The target is the lipoprotein SmpA/OmlA domain-containing protein from Persicobacter.

Target sequence: MNLLSFLFLFTCLSFFSCKPTPEIPGFDQESWKADREGCQGKRAALLPLLQAKEADLEKISTTQIVKLLGRPNKEELYRRSQRFFHYQISGGKGCEEQQQVVYRLRFTATDHLIEIEVLKK

Starting nanobody, numbered sequentially along the chain: QVQLVESGGGLVQAGGSLRLSCTASGRTDNILAMAWFRQAPGKEREFLATVGMTKPGTYYMDSVKGRFTISRDKGKNTVYLQMDSLKPEDTAVYYCTALDTSGGLRNYWGQGTQVTVSS

Predicted complex (target, then binder):
Amino acid sequence: MNLLSFLFLFTCLSFFSCKPTPEIPGFDQESWKADREGCQGKRAALLPLLQAKEADLEKISTTQIVKLLGRPNKEELYRRSQRFFHYQISGGKGCEEQQQVVYRLRFTATDHLIEIEVLKK
Amino acid sequence: QVQLVESGGGLVQAGGSLRLSCTASGRTDNILAMAWFRQAPGKEREFLATVGMTKPGTYYMDSVKGRFTISRDKGKNTVYLQMDSLKPEDTAVYYCTALDTSGGLRNYWGQGTQVTVSS
Repeated sequence: MNLLSFLFLFTCLSFFSCKPTPEIPGFDQESWKADREGCQGKRAALLPLLQAKEADLEKISTTQIVKLLGRPNKEELYRRSQRFFHYQISGGKGCEEQQQVVYRLRFTATDHLIEIEVLKK
Repeated sequence: QVQLVESGGGLVQAGGSLRLSCTASGRTDNILAMAWFRQAPGKEREFLATVGMTKPGTYYMDSVKGRFTISRDKGKNTVYLQMDSLKPEDTAVYYCTALDTSGGLRNYWGQGTQVTVSS
């Protein structure tokens, strides 16, 4: 990285208001990520921790959500340049018969989390 | 609507044990998970342990791992927190919660049970 690129990176970090990625004490990220389809009940068991900390998640970016929760199961484009991330909580592909439950996050066009819903299918 | 009733709190000496119970009643068909939290005076509510209600995965806060065990009774919508090797810093009000999805995502909370660990 040349000196000019390094100075630009520092300047951007200094002038942009960045909310740090929140910590969620006790949240077992490895178990959450490993239970990608929700078949093992690990995501469902961890969801109360996420809900207890939902206020801390307000306005964080898609990148920060990926650091916390891993890749979403599905990204969906939504009107006015918004998008949804879907995280399968239970009943995903290959699960034994279980209620399908999805944790859906909506981001603004400016990449801020503004809505969290749970969908049942 | 879900109602939660905790029991089993009390006064115990350091090194002792207590078993907390939490029973869910009402419309319990859509509870995804039940969990235990605690709150000491002047502190934020702290996660302790959780268990899934359809497939029972269990998870613990590091500070209680190995000392506390969460379990459930399949037939009764009841979860337990077995607390061993108690320390004075475990003194708190202990809350049960149930994550319900019947009307959107909502944690229901019990009224809490006091645990006091004397040195």

All structures and changes in binding described here are computed predictions, not measurements.

## Variant 1

Q: Is D29→S predicted to raise affinity, lower it, or be neutral?

A: Neutral, by prediction. Neither side chain at this CDR1 position holds a contact with the target, which probably explains the indifference. The starting design remains the current lead.

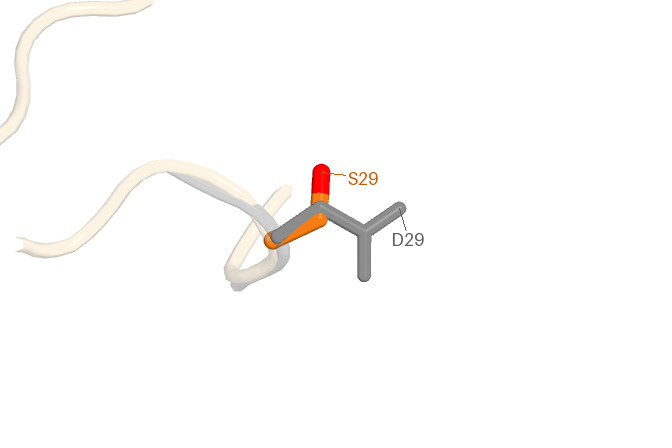
D29→S, with no target residue near enough to draw; close-ups show old side chains in gray, new ones in orange and target residues in blue. These views use one predicted model apiece and draw its polar contacts as dashes; the text counts only contacts that most of the models share.

## Variant 2

Q: What is the call on Y59→R: keep, cut, or indifferent?

A: Cut; predicted binding worsens sharply. In CDR2, Y59 lies against target D28, S31, K42, A45 and L46. Arginine gains a salt bridge to D28 and a hydrogen bond to S31, but gives up packing on S31, K42 and A45 and brings positive charge near K42. A broad, uncharged ring seems to suit this mixed surface better.

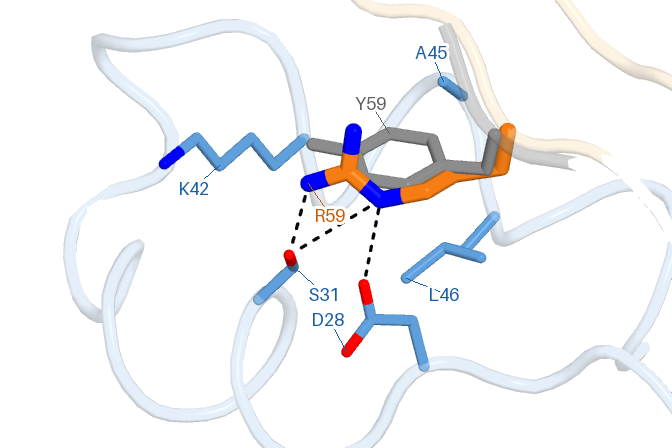
Y59→R beside target D28, S31, K42, A45 and L46.

## Variant 3

Q: Is A35→Y likely to reinforce the interaction?

A: No, it is predicted to undermine it severely, and is dropped. A35 in CDR1 just grazes target P48. With tyrosine, no reliable bound structure emerges, perhaps because the ring has no room against the target helix.

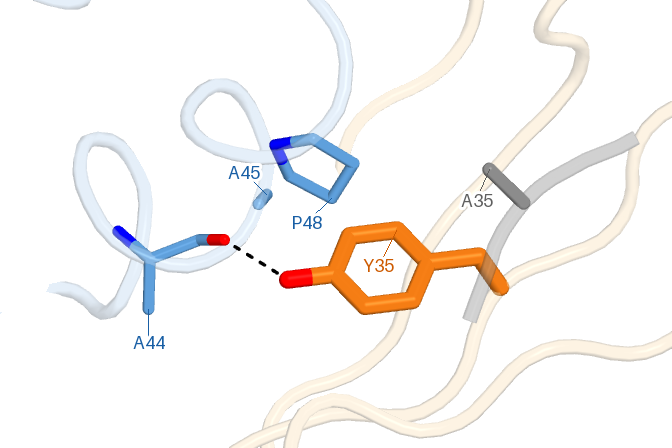
A35→Y near target A44, A45 and P48.

## Variant 4

Q: Would V51→W strengthen the binder's grip?

A: No, the modelled grip weakens, so valine stays. V51 in CDR2 brushes target A45, whereas tryptophan finds no lasting contact, and framework F47 leaves target G26. The bulk may disturb the binder's own packing.

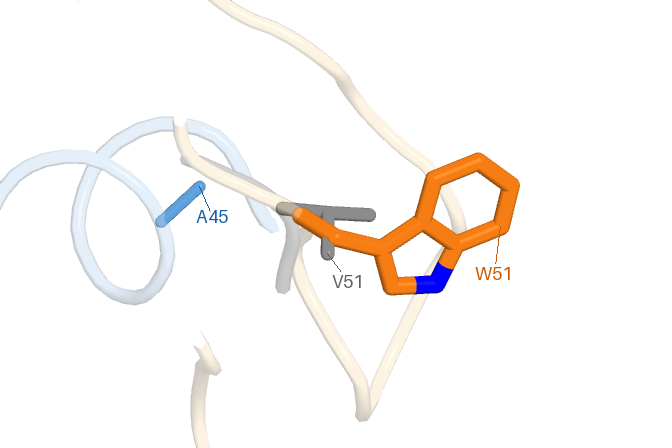
V51→W near target A45.

## Variant 5

Q: How does T54→D affect recognition of the target?

A: Predicted recognition improves, and this variant becomes the current lead. T54 in CDR2 has no stable contact, and aspartate only skims target Q98, too little to explain the gain.

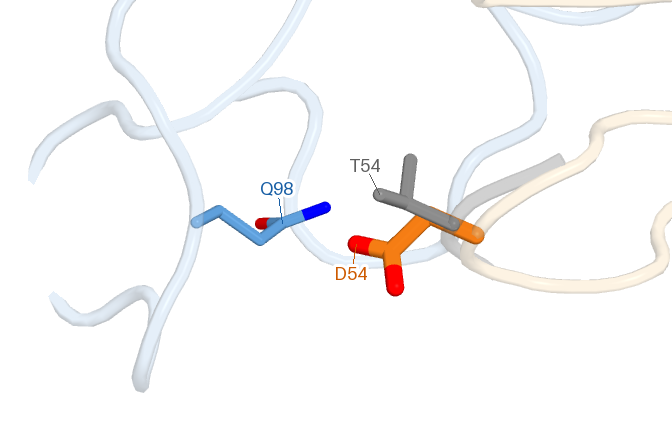
T54→D near target Q98.

## Variant 6

Q: Is K55→V a favourable change for binding?

A: No, it is computed to be strongly unfavourable and is discarded. K55 in CDR2 rests on target Q40 and G41, while valine sits on A44 and S90 instead. New contacts appear, including a salt bridge from binder E44 to target K53, but binder A33 and F47 lose packing. The long lysine may help set the binder's position.

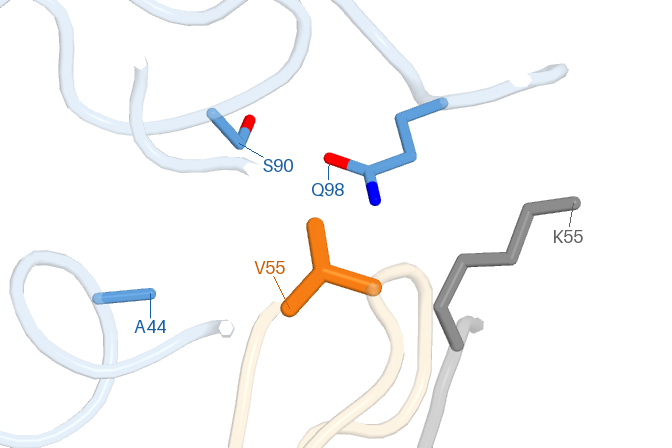
K55→V with target A44, S90 and Q98, the old binder laid onto the new pose.

## Variant 7

Q: Should R106→F be classed as affinity-enhancing, affinity-reducing, or neutral?

A: Affinity-reducing in the model, so arginine stays. Neither residue engages the target steadily from this CDR3 position, yet binder N30 and T101 lose their hydrogen bonds to target K120. The effect is probably indirect, through loop shape or charge.

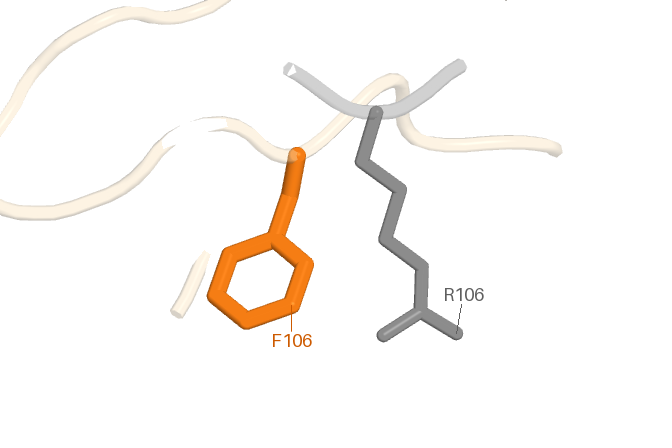
R106→F, with no target residue near enough to draw.

## Variant 8

Q: Keep, cut, or indifferent on V51→T + G52→W?

A: Cut; predicted binding is far worse. Both original CDR2 residues lightly touch target A45, and the variant has no dependable placement. Crowding by tryptophan where glycine stood is plausible, though neither mutation is tested alone.

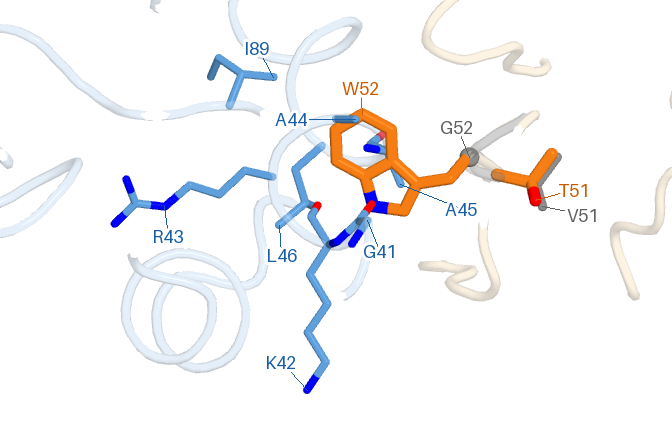
V51→T + G52→W near target G41 through L46 and I89, the variant laid onto the earlier design's pose.

## Variant 9

Q: Is the interaction likely to be reinforced by K55→G?

A: No, it is expected to be undermined, and lysine stays. Glycine reduces the CDR2 packing on target Q40 and G41 to a faint touch on Q40. As with valine, lost reach is a likely cause, although glycine costs less.

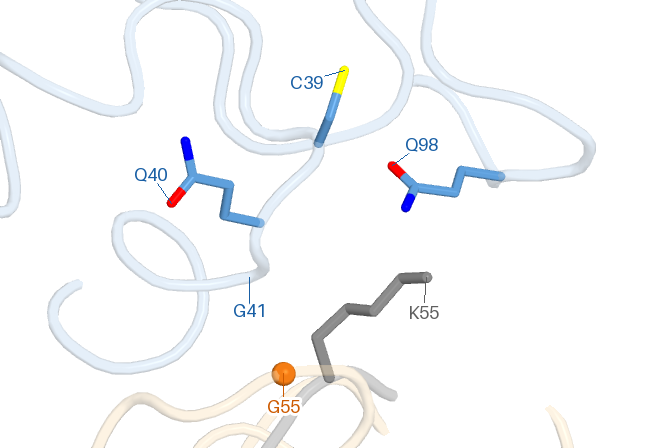
K55→G near target C39, Q40, G41 and Q98.

## Variant 10

Q: Would N107→V tighten the binder's hold?

A: No, the predicted hold is much weaker, and the mutation is dropped. Both side chains pack on target Q51 from CDR3, so the local contact does not explain it. Elsewhere, binder A33 leaves target A45, F47 leaves target G26, and T101 loses its backbone hydrogen bond to target K120. A branched, nonpolar residue may shift the loop.

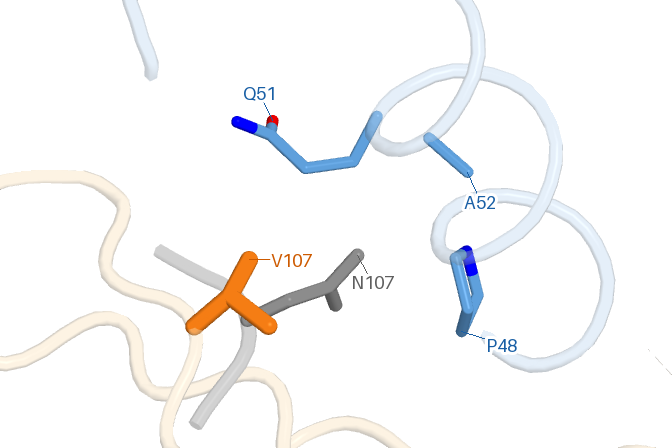
N107→V beside target P48, Q51 and A52.

## Variant 11

Q: What does L32→Q + D54→S do to recognition?

A: Recognition suffers in the prediction, so the current lead stands. L32 in CDR1 packs on target V101, while polar glutamine only grazes A44 and S90. Serine in CDR2 gives up aspartate's light touch on target Q98. Either losing the hydrophobic contact or replacing the helpful aspartate could be responsible.

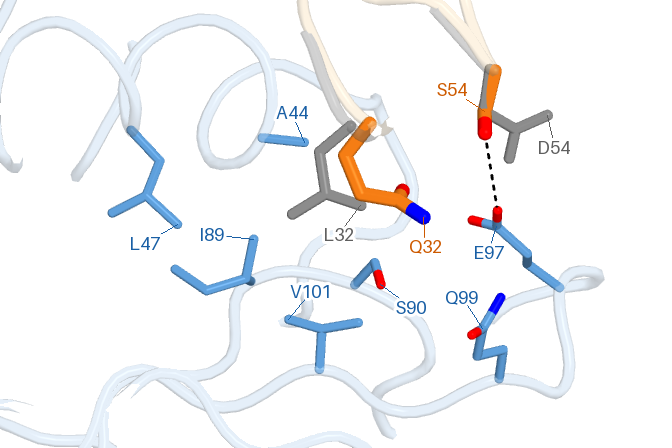
L32→Q + D54→S with target residues including A44, S90, E97 and V101.

## Variant 12

Q: Does L32→F + L105→I favour binding?

A: No, the pair is predicted to be very unfavourable and is rejected. Phenylalanine in CDR1 keeps target V101 and adds A44, I89 and S90. In CDR3, isoleucine keeps target Q51 and V118 but loses leucine's contacts with L47 and Y103. Binder L99 also leaves target P48. Either change of shape might unseat the loops, despite the ring's wider contact.

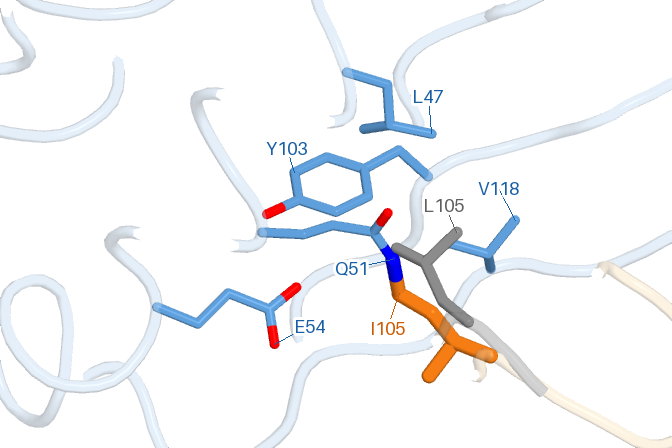
L105→I among target L47, Q51, E54, Y103 and V118.

## Variant 13

Q: Does T101→P + N107→D enhance affinity, reduce it, or leave it alone?

A: Predicted affinity is about the same, and the current lead is unchanged. In CDR3, proline packs on target V101 in place of threonine's backbone hydrogen bond to K120, while aspartate lets go of target Q51. Binder L99 gains target A44, but L105 loses target L47 and Y103. Gains and losses may cancel.

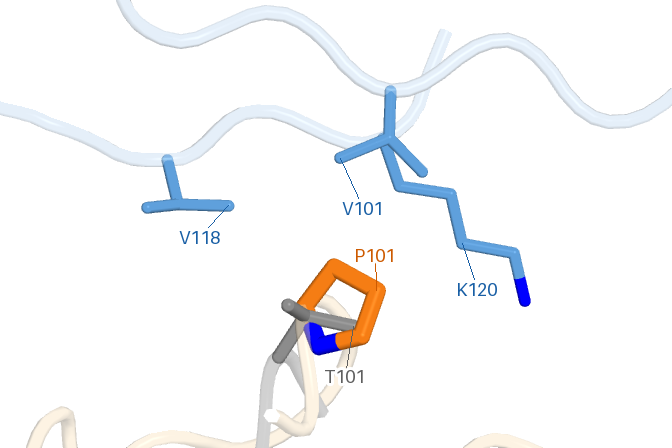
T101→P near target V101, V118 and K120.

## Variant 14

Q: What is the verdict on T50→D + D54→P: keep, cut, or indifferent?

A: Cut; computed binding falls steeply, with no trustworthy complex. T50 hydrogen-bonds to the backbone of target A45 and packs on L49, while D54 skims target Q98. Burying a charge against that helix could be costly, as could constraining CDR2 with proline. The two cannot be separated here.

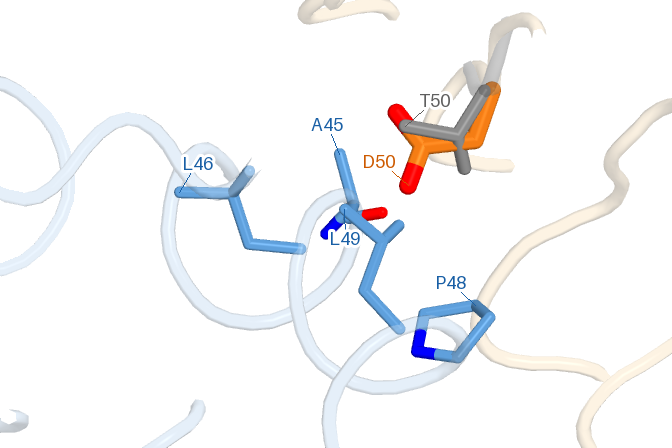
T50→D near target A45, L46, P48 and L49, the variant laid onto the earlier design's pose.

## Variant 15

Q: Is A33→S + S102→N likely to reinforce the interaction?

A: No, the prediction is a weaker interaction, so neither is kept. A33 in CDR1 packs on target A45 and P48. Serine keeps P48 but trades A45 for a hydrogen bond to the backbone of A44. In CDR3, both residues at 102 merely brush target K120. A hydroxyl may suit the nonpolar patch poorly, though CDR3 also loses contacts and could share the blame.

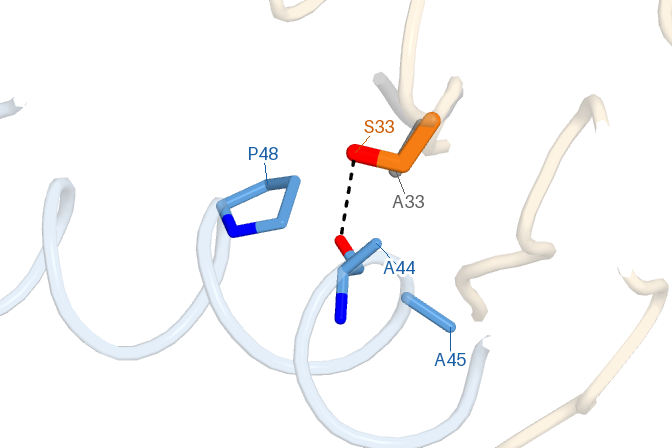
A33→S beside target A44, A45 and P48.

## Variant 16

Q: Would G52→A + N107→D strengthen the grip?

A: Yes, predicted binding strengthens, and both mutations join D54 in the current lead. In CDR2, alanine packs on target G41, where glycine only grazed A45. Aspartate in CDR3 again releases target Q51. Binder K55 gains a salt bridge to target E97, and L99 and T101 gain target A44 and V101, though some contacts go, including binder N30's hydrogen bond to target K120. The methyl may fill a small gap, but neither mutation is isolated.

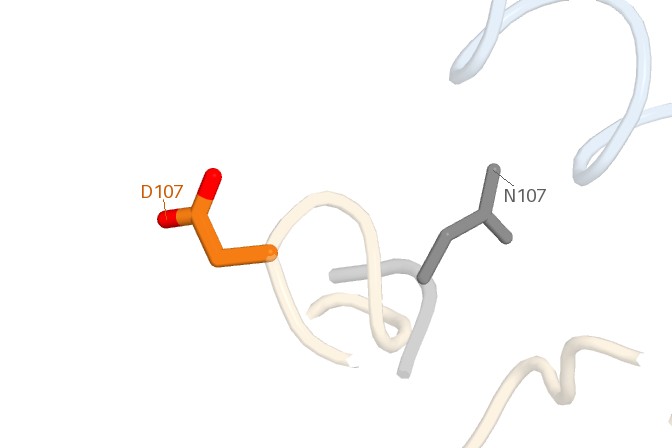
N107→D, the old binder laid onto the new pose, with no target residue near enough to draw.

## Variant 17

Q: How well is the target recognised after L32→Y?

A: Far less well, by prediction, so leucine stays. L32 in CDR1 now packs on target A44 and V101, and tyrosine yields no credible bound structure. Together with the glutamine and phenylalanine variants, this suggests a site suited to a medium-sized aliphatic side chain.

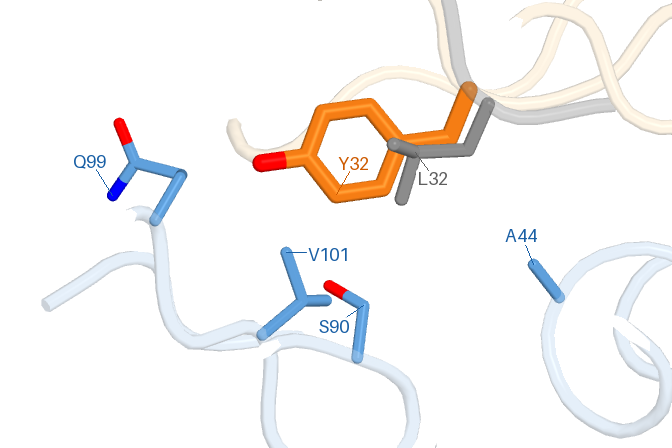
L32→Y near target A44, S90, Q99 and V101.

## Variant 18

Q: Is L99→Y + D100→A favourable for binding?

A: No, it is modelled as highly unfavourable and is set aside. L99 in CDR3 packs on target A44, L47 and P48. Tyrosine loses A44 and reaches Q51 and V118, while neither residue at 100 holds a contact. Binder T101 leaves target V101, and R106 loses a salt bridge to target E54. The ring may displace the loop, or aspartate may have supported its shape.

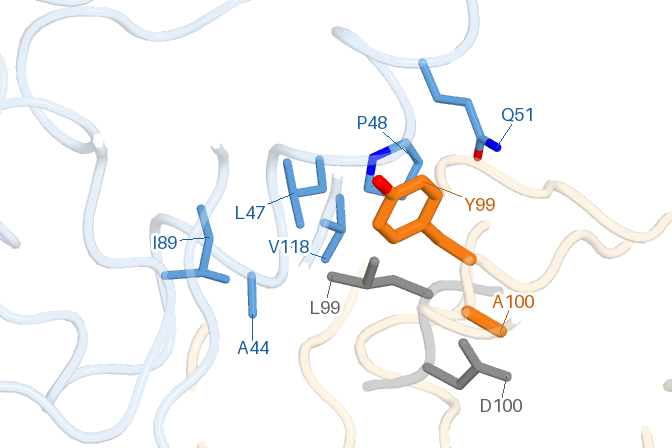
L99→Y + D100→A with target A44, L47, P48, Q51, I89 and V118.

## What this target wants

The best design is variant 16, carrying G52→A + T54→D + N107→D. It has a confidently modelled interface and is predicted to bind far better than the start.

Final sequence: QVQLVESGGGLVQAGGSLRLSCTASGRTDNILAMAWFRQAPGKEREFLATVAMDKPGTYYMDSVKGRFTISRDKGKNTVYLQMDSLKPEDTAVYYCTALDTSGGLRDYWGQGTQVTVSS

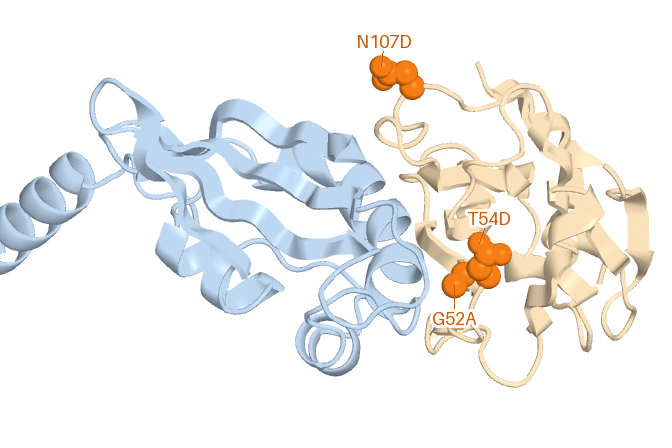
The final complex, with the target pale blue, the binder pale orange and side chains that differ from the start as orange spheres.

The predictions favour a close, largely nonpolar fit along the target helix from A44 to A52. Binder L32 and L99 supply medium-sized aliphatic side chains near target A44, V101, L47 and P48, and T50 hydrogen-bonds to the backbone of target A45. Framework F37, F47 and M61 cover target A52, L49, G26 and P25, though they are never varied.

In CDR2, the predictions favour tyrosine at 59 across target D28, S31, K42, A45 and L46, a long lysine at 55 reaching target Q40, G41 and E97, a small residue at 52 and aspartate at 54. In CDR3, they favour keeping R106, which pairs with target E54, and accept aspartate at 107.

They argue against new aromatic rings at binder positions 32, 35, 51 and 106, and less certainly at 52 and 99, where other mutations came along. They also disfavour arginine at 59, a short side chain at 55 and valine at 107. An extra contact is not enough in itself, since several variants gain one and still lose predicted affinity.